# Side-chain changes in a minibinder against an actinomycete epimerase-like protein

The target was a mannose/cellobiose epimerase-like protein (N-acyl-D-glucosamine 2-epimerase family) from Actinomycetes.

Target sequence: MEAFLAAGDVTGDPRWHRRALRIAEHLVHGVAAAHDWRLPEHFTAAWVPLPDHNRDRPDHPFRPFGGTPGHWLEWSRLLLHLAATFGADAPAWLADDARRLFDSAVTRGWRADGLPGFVYTVDWQDRPVVRSRMHWVIAEAVLAAHALHVHTGDAGYLRRYHEFWEFARTRHLDPVGGSWHHELDPEGRPAATVWAGKPDVYHAFQAALLPVLPLSPAAAVACGRPV

Starting binder sequence: MSRLEEVLEAVSKLSGVSLEEAKRVLRKIYRAMREGRIIPYTEEELRILIDMYKILQAFDIYTGKAVYNGQEMPLSTLVKELKEERRRR

Every structure and binding outcome described here was predicted by computation, and none was measured.

Design 1. For I50Y with Y62I, the call was that predicted binding fell far below that of the starting binder, which remained the reference. Binder I50, in helix 3, had made no steady target contact, whereas loop residue Y62 had hydrogen-bonded to target H146 and packed against H149, L158, Y161 and H162. Isoleucine offers neither a ring nor a hydroxyl, a plausible cause, but the variant could not be placed reliably and the changes were not separated.

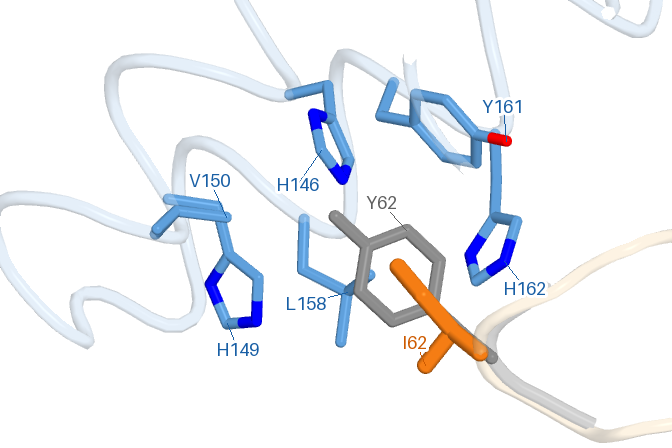
Y62I beside target H146, H149, L158, Y161 and H162, with the old side chain gray, the new one orange and target residues blue. Each close-up shows one of several predicted models, with close polar atoms joined by dashes; the text goes by what most predictions agree on, which may be fewer bonds.

Design 2. The variant carrying I61L and R89K was predicted to be strongly affinity-lowering and was set aside. Binder I61, in a loop, had rested on target P211 and V212, while the terminal R89 only grazed the target. No dependable binding mode emerged, so the fault could not be traced, although position 61 had more contact to lose.

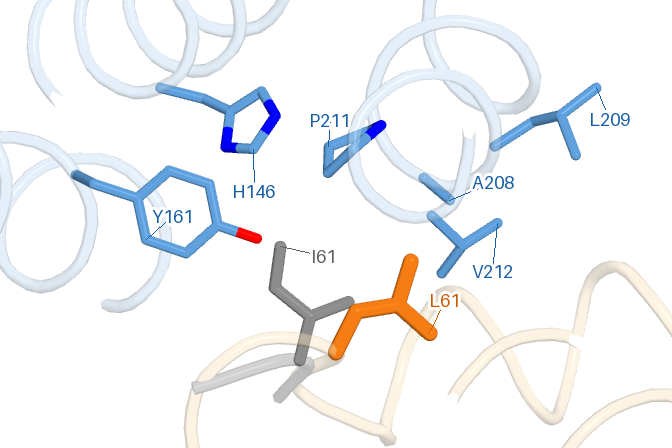
I61L near target Y161, P211 and V212, with the variant superimposed on the earlier design's pose.

Design 3. Together, Y53F and I61V greatly boosted predicted affinity, and this design became the reference. In binder helix 3, F53 kept the tyrosine's packing against target A204 and F205 and added W180; removing the hydroxyl may have suited this largely nonpolar patch. The smaller V61 still met target P211 and V212, and neighboring binder Y62 gained a hydrogen bond to target H149. Neither change could be credited alone.

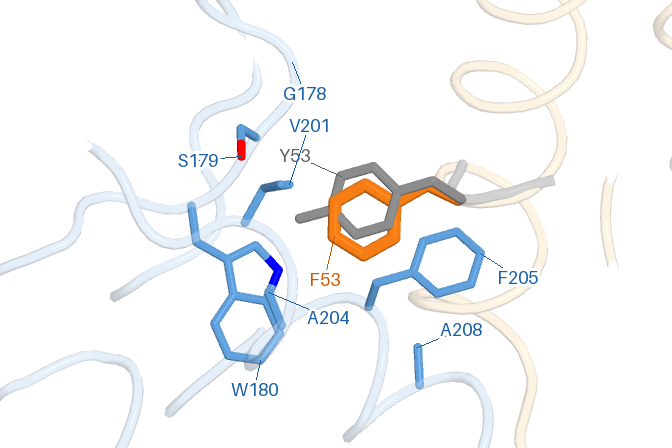
Y53F among target W180, A204, F205 and A208.

Design 4. The call for M33L was that predicted binding went up, and the change joined the reference. In binder helix 2, methionine had touched target Y202 and F205, whereas leucine touched only Y202. Nearby, binder R27 regained a hydrogen bond to the backbone of target G224, and binder Y30 packed against target V221. The shorter, less flexible side chain may have let the helix settle better.

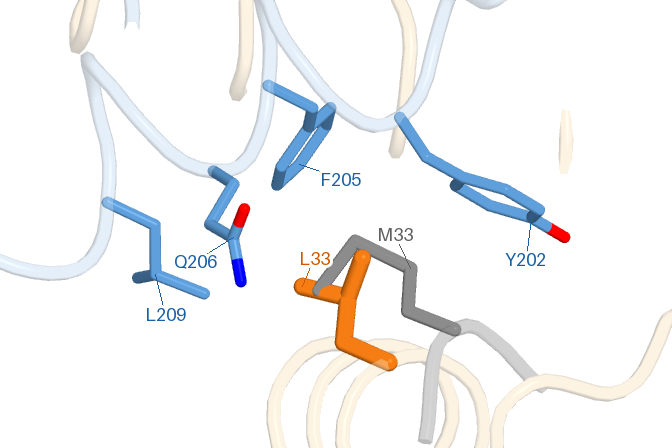
M33L near target Y202, F205, Q206 and L209.

Design 5. The F53W and Y62T variant was classed as sharply affinity-lowering in the prediction and was dropped. Binder W53 preserved the phenylalanine's packing and added a hydrogen bond to the backbone of target G178. Binder T62 still met target L158 and Y161 and hydrogen-bonded to H162, but no longer reached H146 or H149. Shortening residue 62 seemed the likelier cause, though the bulkier tryptophan could also have contributed.

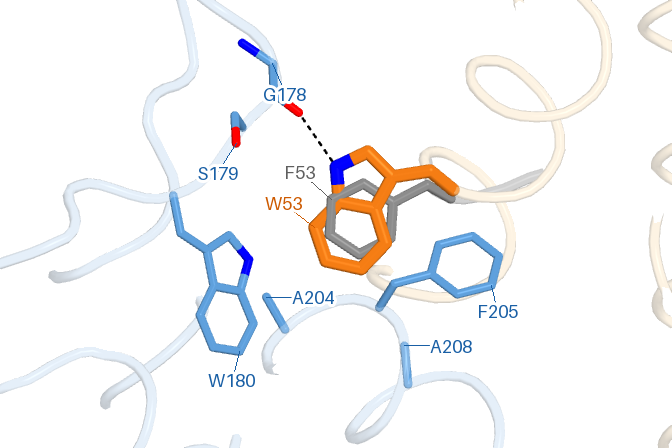
F53W among target G178, W180, A204, F205 and A208.

Design 6. The L33H change compromised predicted affinity, so leucine stayed. Histidine packed against target Y202 as leucine had, but binder I29 lost its contact with that ring, and binder R27 lost its bond to target G224. A polar imidazole was perhaps a poorer partner here than an aliphatic side chain.

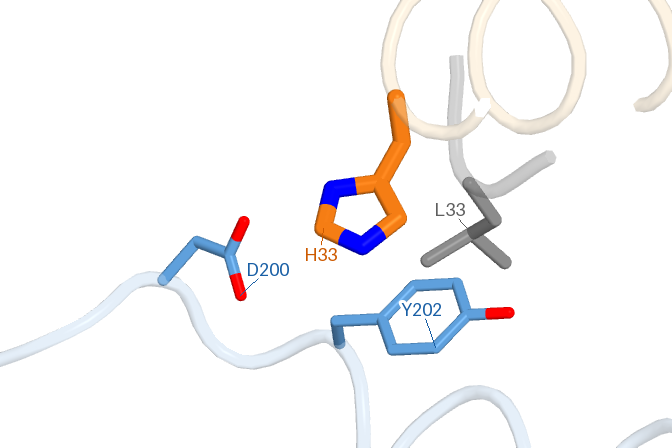
L33H near target D200 and Y202, with the old binder superimposed on the new pose.

Design 7. For V61L, predicted binding was far down, and the reference was kept. Valine had packed against target P211 and V212; with leucine, the binder found no credible placement, as in design 2. Valine and isoleucine, which both gave a defined complex, branch at the beta carbon, while leucine branches one carbon farther out. The site therefore appeared to select for shape as well as hydrophobicity.

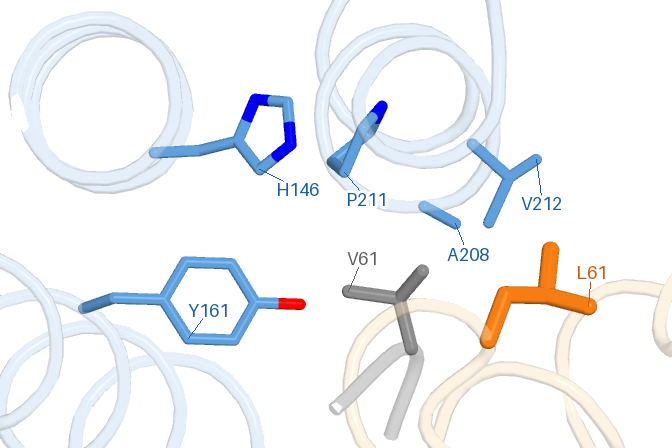
V61L near target Y161, A208, P211 and V212.

Design 8. Variant L26I was modelled as affinity-lowering and was not retained. In binder helix 2, leucine had only brushed target L209, and isoleucine packed against it more fully. However, binder R27, I29 and Y30 lost contacts with target P226, Y202 and V221, respectively. Beta branching, which helices tolerate less well, may have disturbed these neighbors.

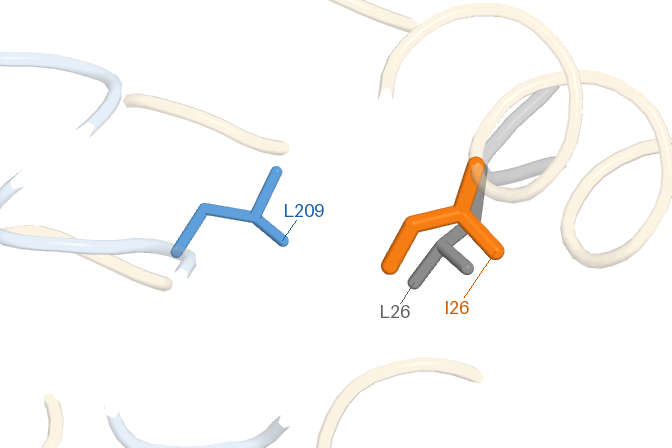
L26I beside target L209.

Design 9. The G36Y and Q57V pair severely compromised predicted affinity and was discarded. Binder G36, in a loop, had no steady target contact, and tyrosine there merely skimmed target E2. In binder helix 3, Q57 had packed against target L173 and hydrogen-bonded to W180. Valine gave up both and met target W165 instead, keeping the backbone bond to R169. The missing amide was a plausible cause, but replacing a loop glycine could also have strained the binder.

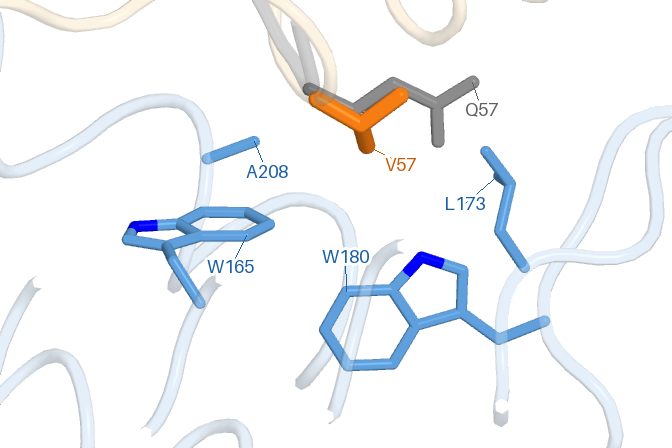
Q57V among target W165, L173, W180 and A208.

Design 10. The computed call for Y62S was a steep drop in binding, so tyrosine remained. Serine touched target L158 and hydrogen-bonded to H162, but lost the bonds to H146 and H149 and the packing against Y161. This single change, consistent with designs 1 and 5, suggested that a hydroxyl was not enough: the ring was needed to cover the surface and carry that hydroxyl to the farther histidines.

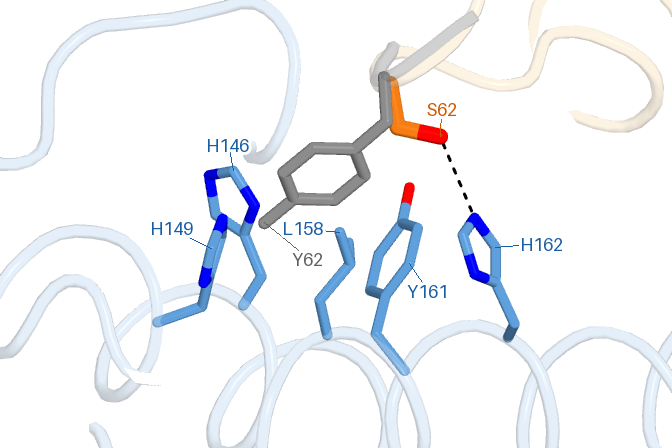
Y62S among target H146, H149, L158, Y161 and H162.

Design 11. The variant with L49Y and D60E was predicted to be heavily affinity-lowering, and neither change was kept. In binder helix 3, Y49 packed against target F205 as leucine had, and in the loop E60 hydrogen-bonded to target H162 as aspartate had. These preserved contacts did not explain the result. Binder R27 and I29 lost contacts elsewhere, so the larger side chains may have shifted the fit.

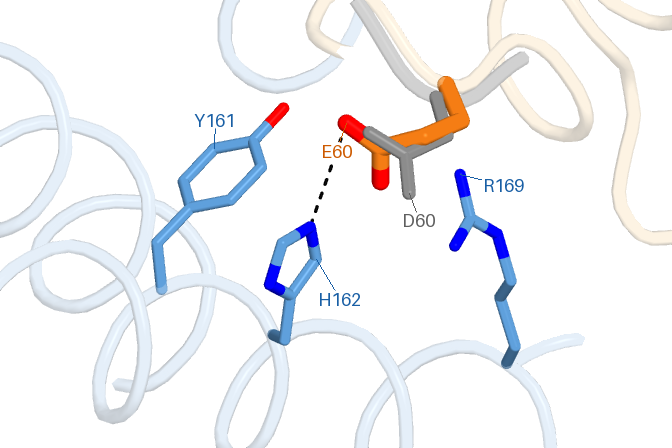
D60E near target Y161, H162 and R169.

Design 12. Combined, R34K and D60S cut predicted affinity sharply, leaving the reference unchanged. In binder helix 2, R34 had lain against target P217, whereas lysine only grazed target A6. Binder S60 lost the aspartate's hydrogen bond to target H162, and V67 in the binder's strand lost contact with target R169. Either change could have been responsible.

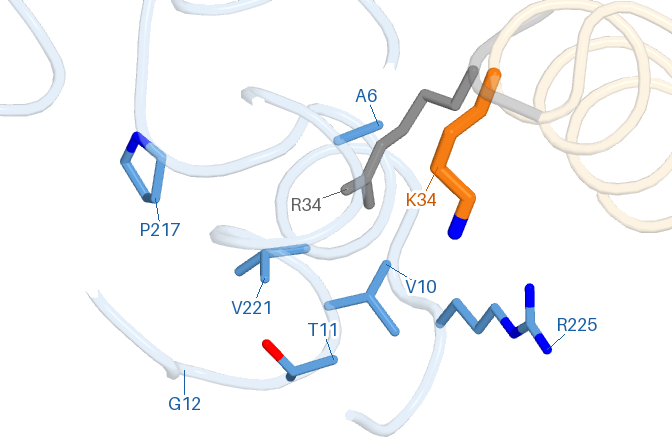
R34K near target A6, V10, P217 and V221.

Design 13. For D60S alone, predicted binding was again far down, and aspartate was retained. Serine scarcely reached target H162, and binder V67 again parted from target R169. This change could thus account for a large loss without R34K. The short, neutral side chain apparently could not replace a carboxylate as the histidine's partner.

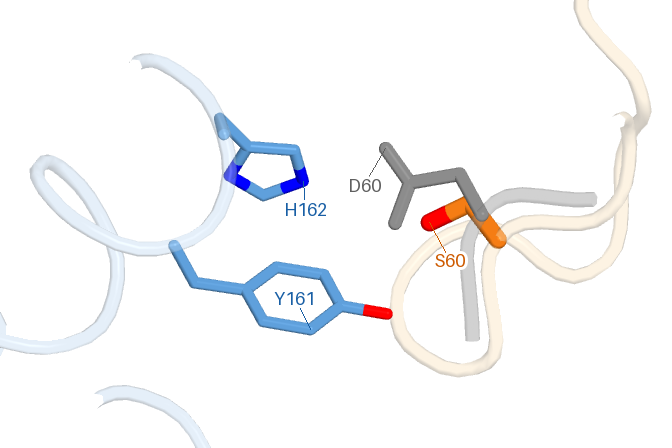
D60S beside target Y161 and H162.

Design 14. The L4I and Q57M variant was computed to be strongly affinity-lowering and was not adopted. In binder helix 1, L4 had touched target L213 and C223, but isoleucine reached only L213. Binder M57 packed against target W165 and W180 without the glutamine's hydrogen bond to W180. The loss of that bond echoed design 9, although the blame again could not be divided.

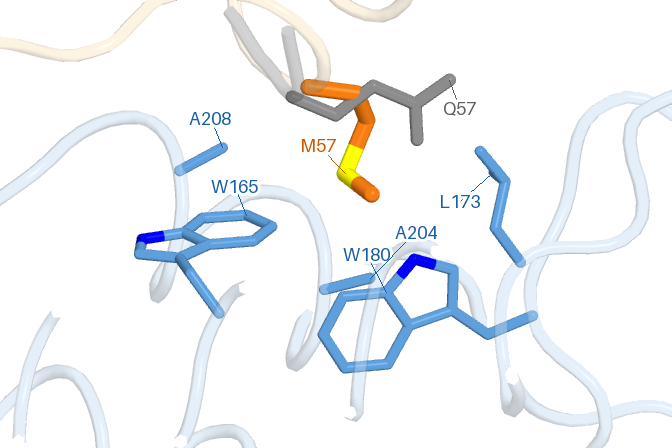
Q57M among target W165, L173, W180 and A208.

Design 15. The L4R change greatly weakened predicted affinity, so leucine was kept. Like isoleucine, arginine held on to target L213 but lost C223, and contacts made by binder R27 and I29 also disappeared. A long, charged side chain probably fitted this small nonpolar patch less well than leucine.

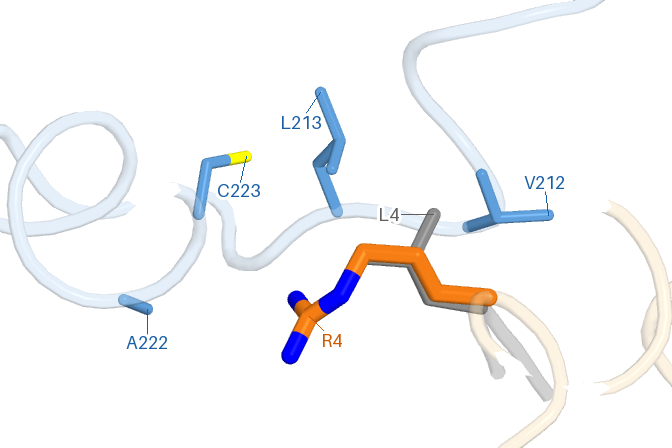
L4R near target V212, L213 and C223.

Design 16. The call for Q57F was a large fall in predicted binding, and the reference stood. Phenylalanine packed broadly against target L173, S179, W180, A204, F205 and A208 and kept the backbone bond to R169. Like valine and methionine, however, it could not hydrogen-bond to W180, and binder Y30 and R34 lost contact with target V221 and P217. Extra nonpolar surface apparently did not make up for the amide, and the ring may have crowded the patch used by binder F53.

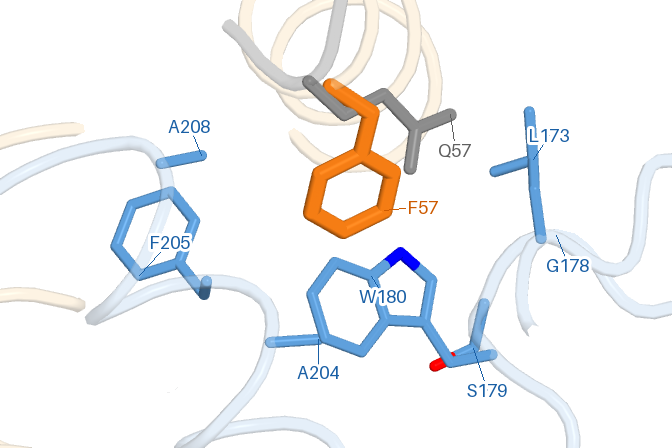
Q57F among target L173, S179, W180, A204, F205 and A208.

The best binder overall was design 4, which carried M33L, Y53F and I61V. It had a confidently modelled interface and was predicted to bind far better than the starting binder.

Final binder sequence: MSRLEEVLEAVSKLSGVSLEEAKRVLRKIYRALREGRIIPYTEEELRILIDMFKILQAFDVYTGKAVYNGQEMPLSTLVKELKEERRRR

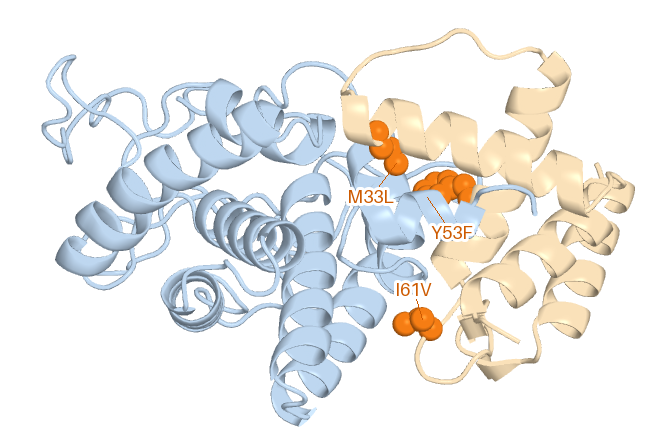
The final complex, with the target pale blue, the binder pale orange and the side chains that differ from the start shown as orange spheres.

For this target, the predictions favored nonpolar packing combined with precisely placed polar groups. In the binder's loop, they favored aspartate at 60 for target H162, a beta-branched residue such as valine at 61 for target P211 and V212, and tyrosine at 62 to cover target L158 and Y161 while bonding to H146 and H149. In helix 3, they favored glutamine at 57 for target W180, with backbone bonds from binder residues 57 to 59 to target R169. Phenylalanine at 53, introduced together with V61, joined binder L49, M52 and L56 around target F205. Leucine was preferred at binder positions 4, 26 and 33, while binder Y30 covered target L209, L210, L213, A220 and V221.

The predictions disfavored leucine at binder position 61, small residues at 62, serine at 60, nonpolar replacements at 57, arginine at 4, isoleucine at 26 and histidine at 33. Added contact at one position was a poor guide to predicted affinity when it came with a lost hydrogen bond or loosened contacts elsewhere.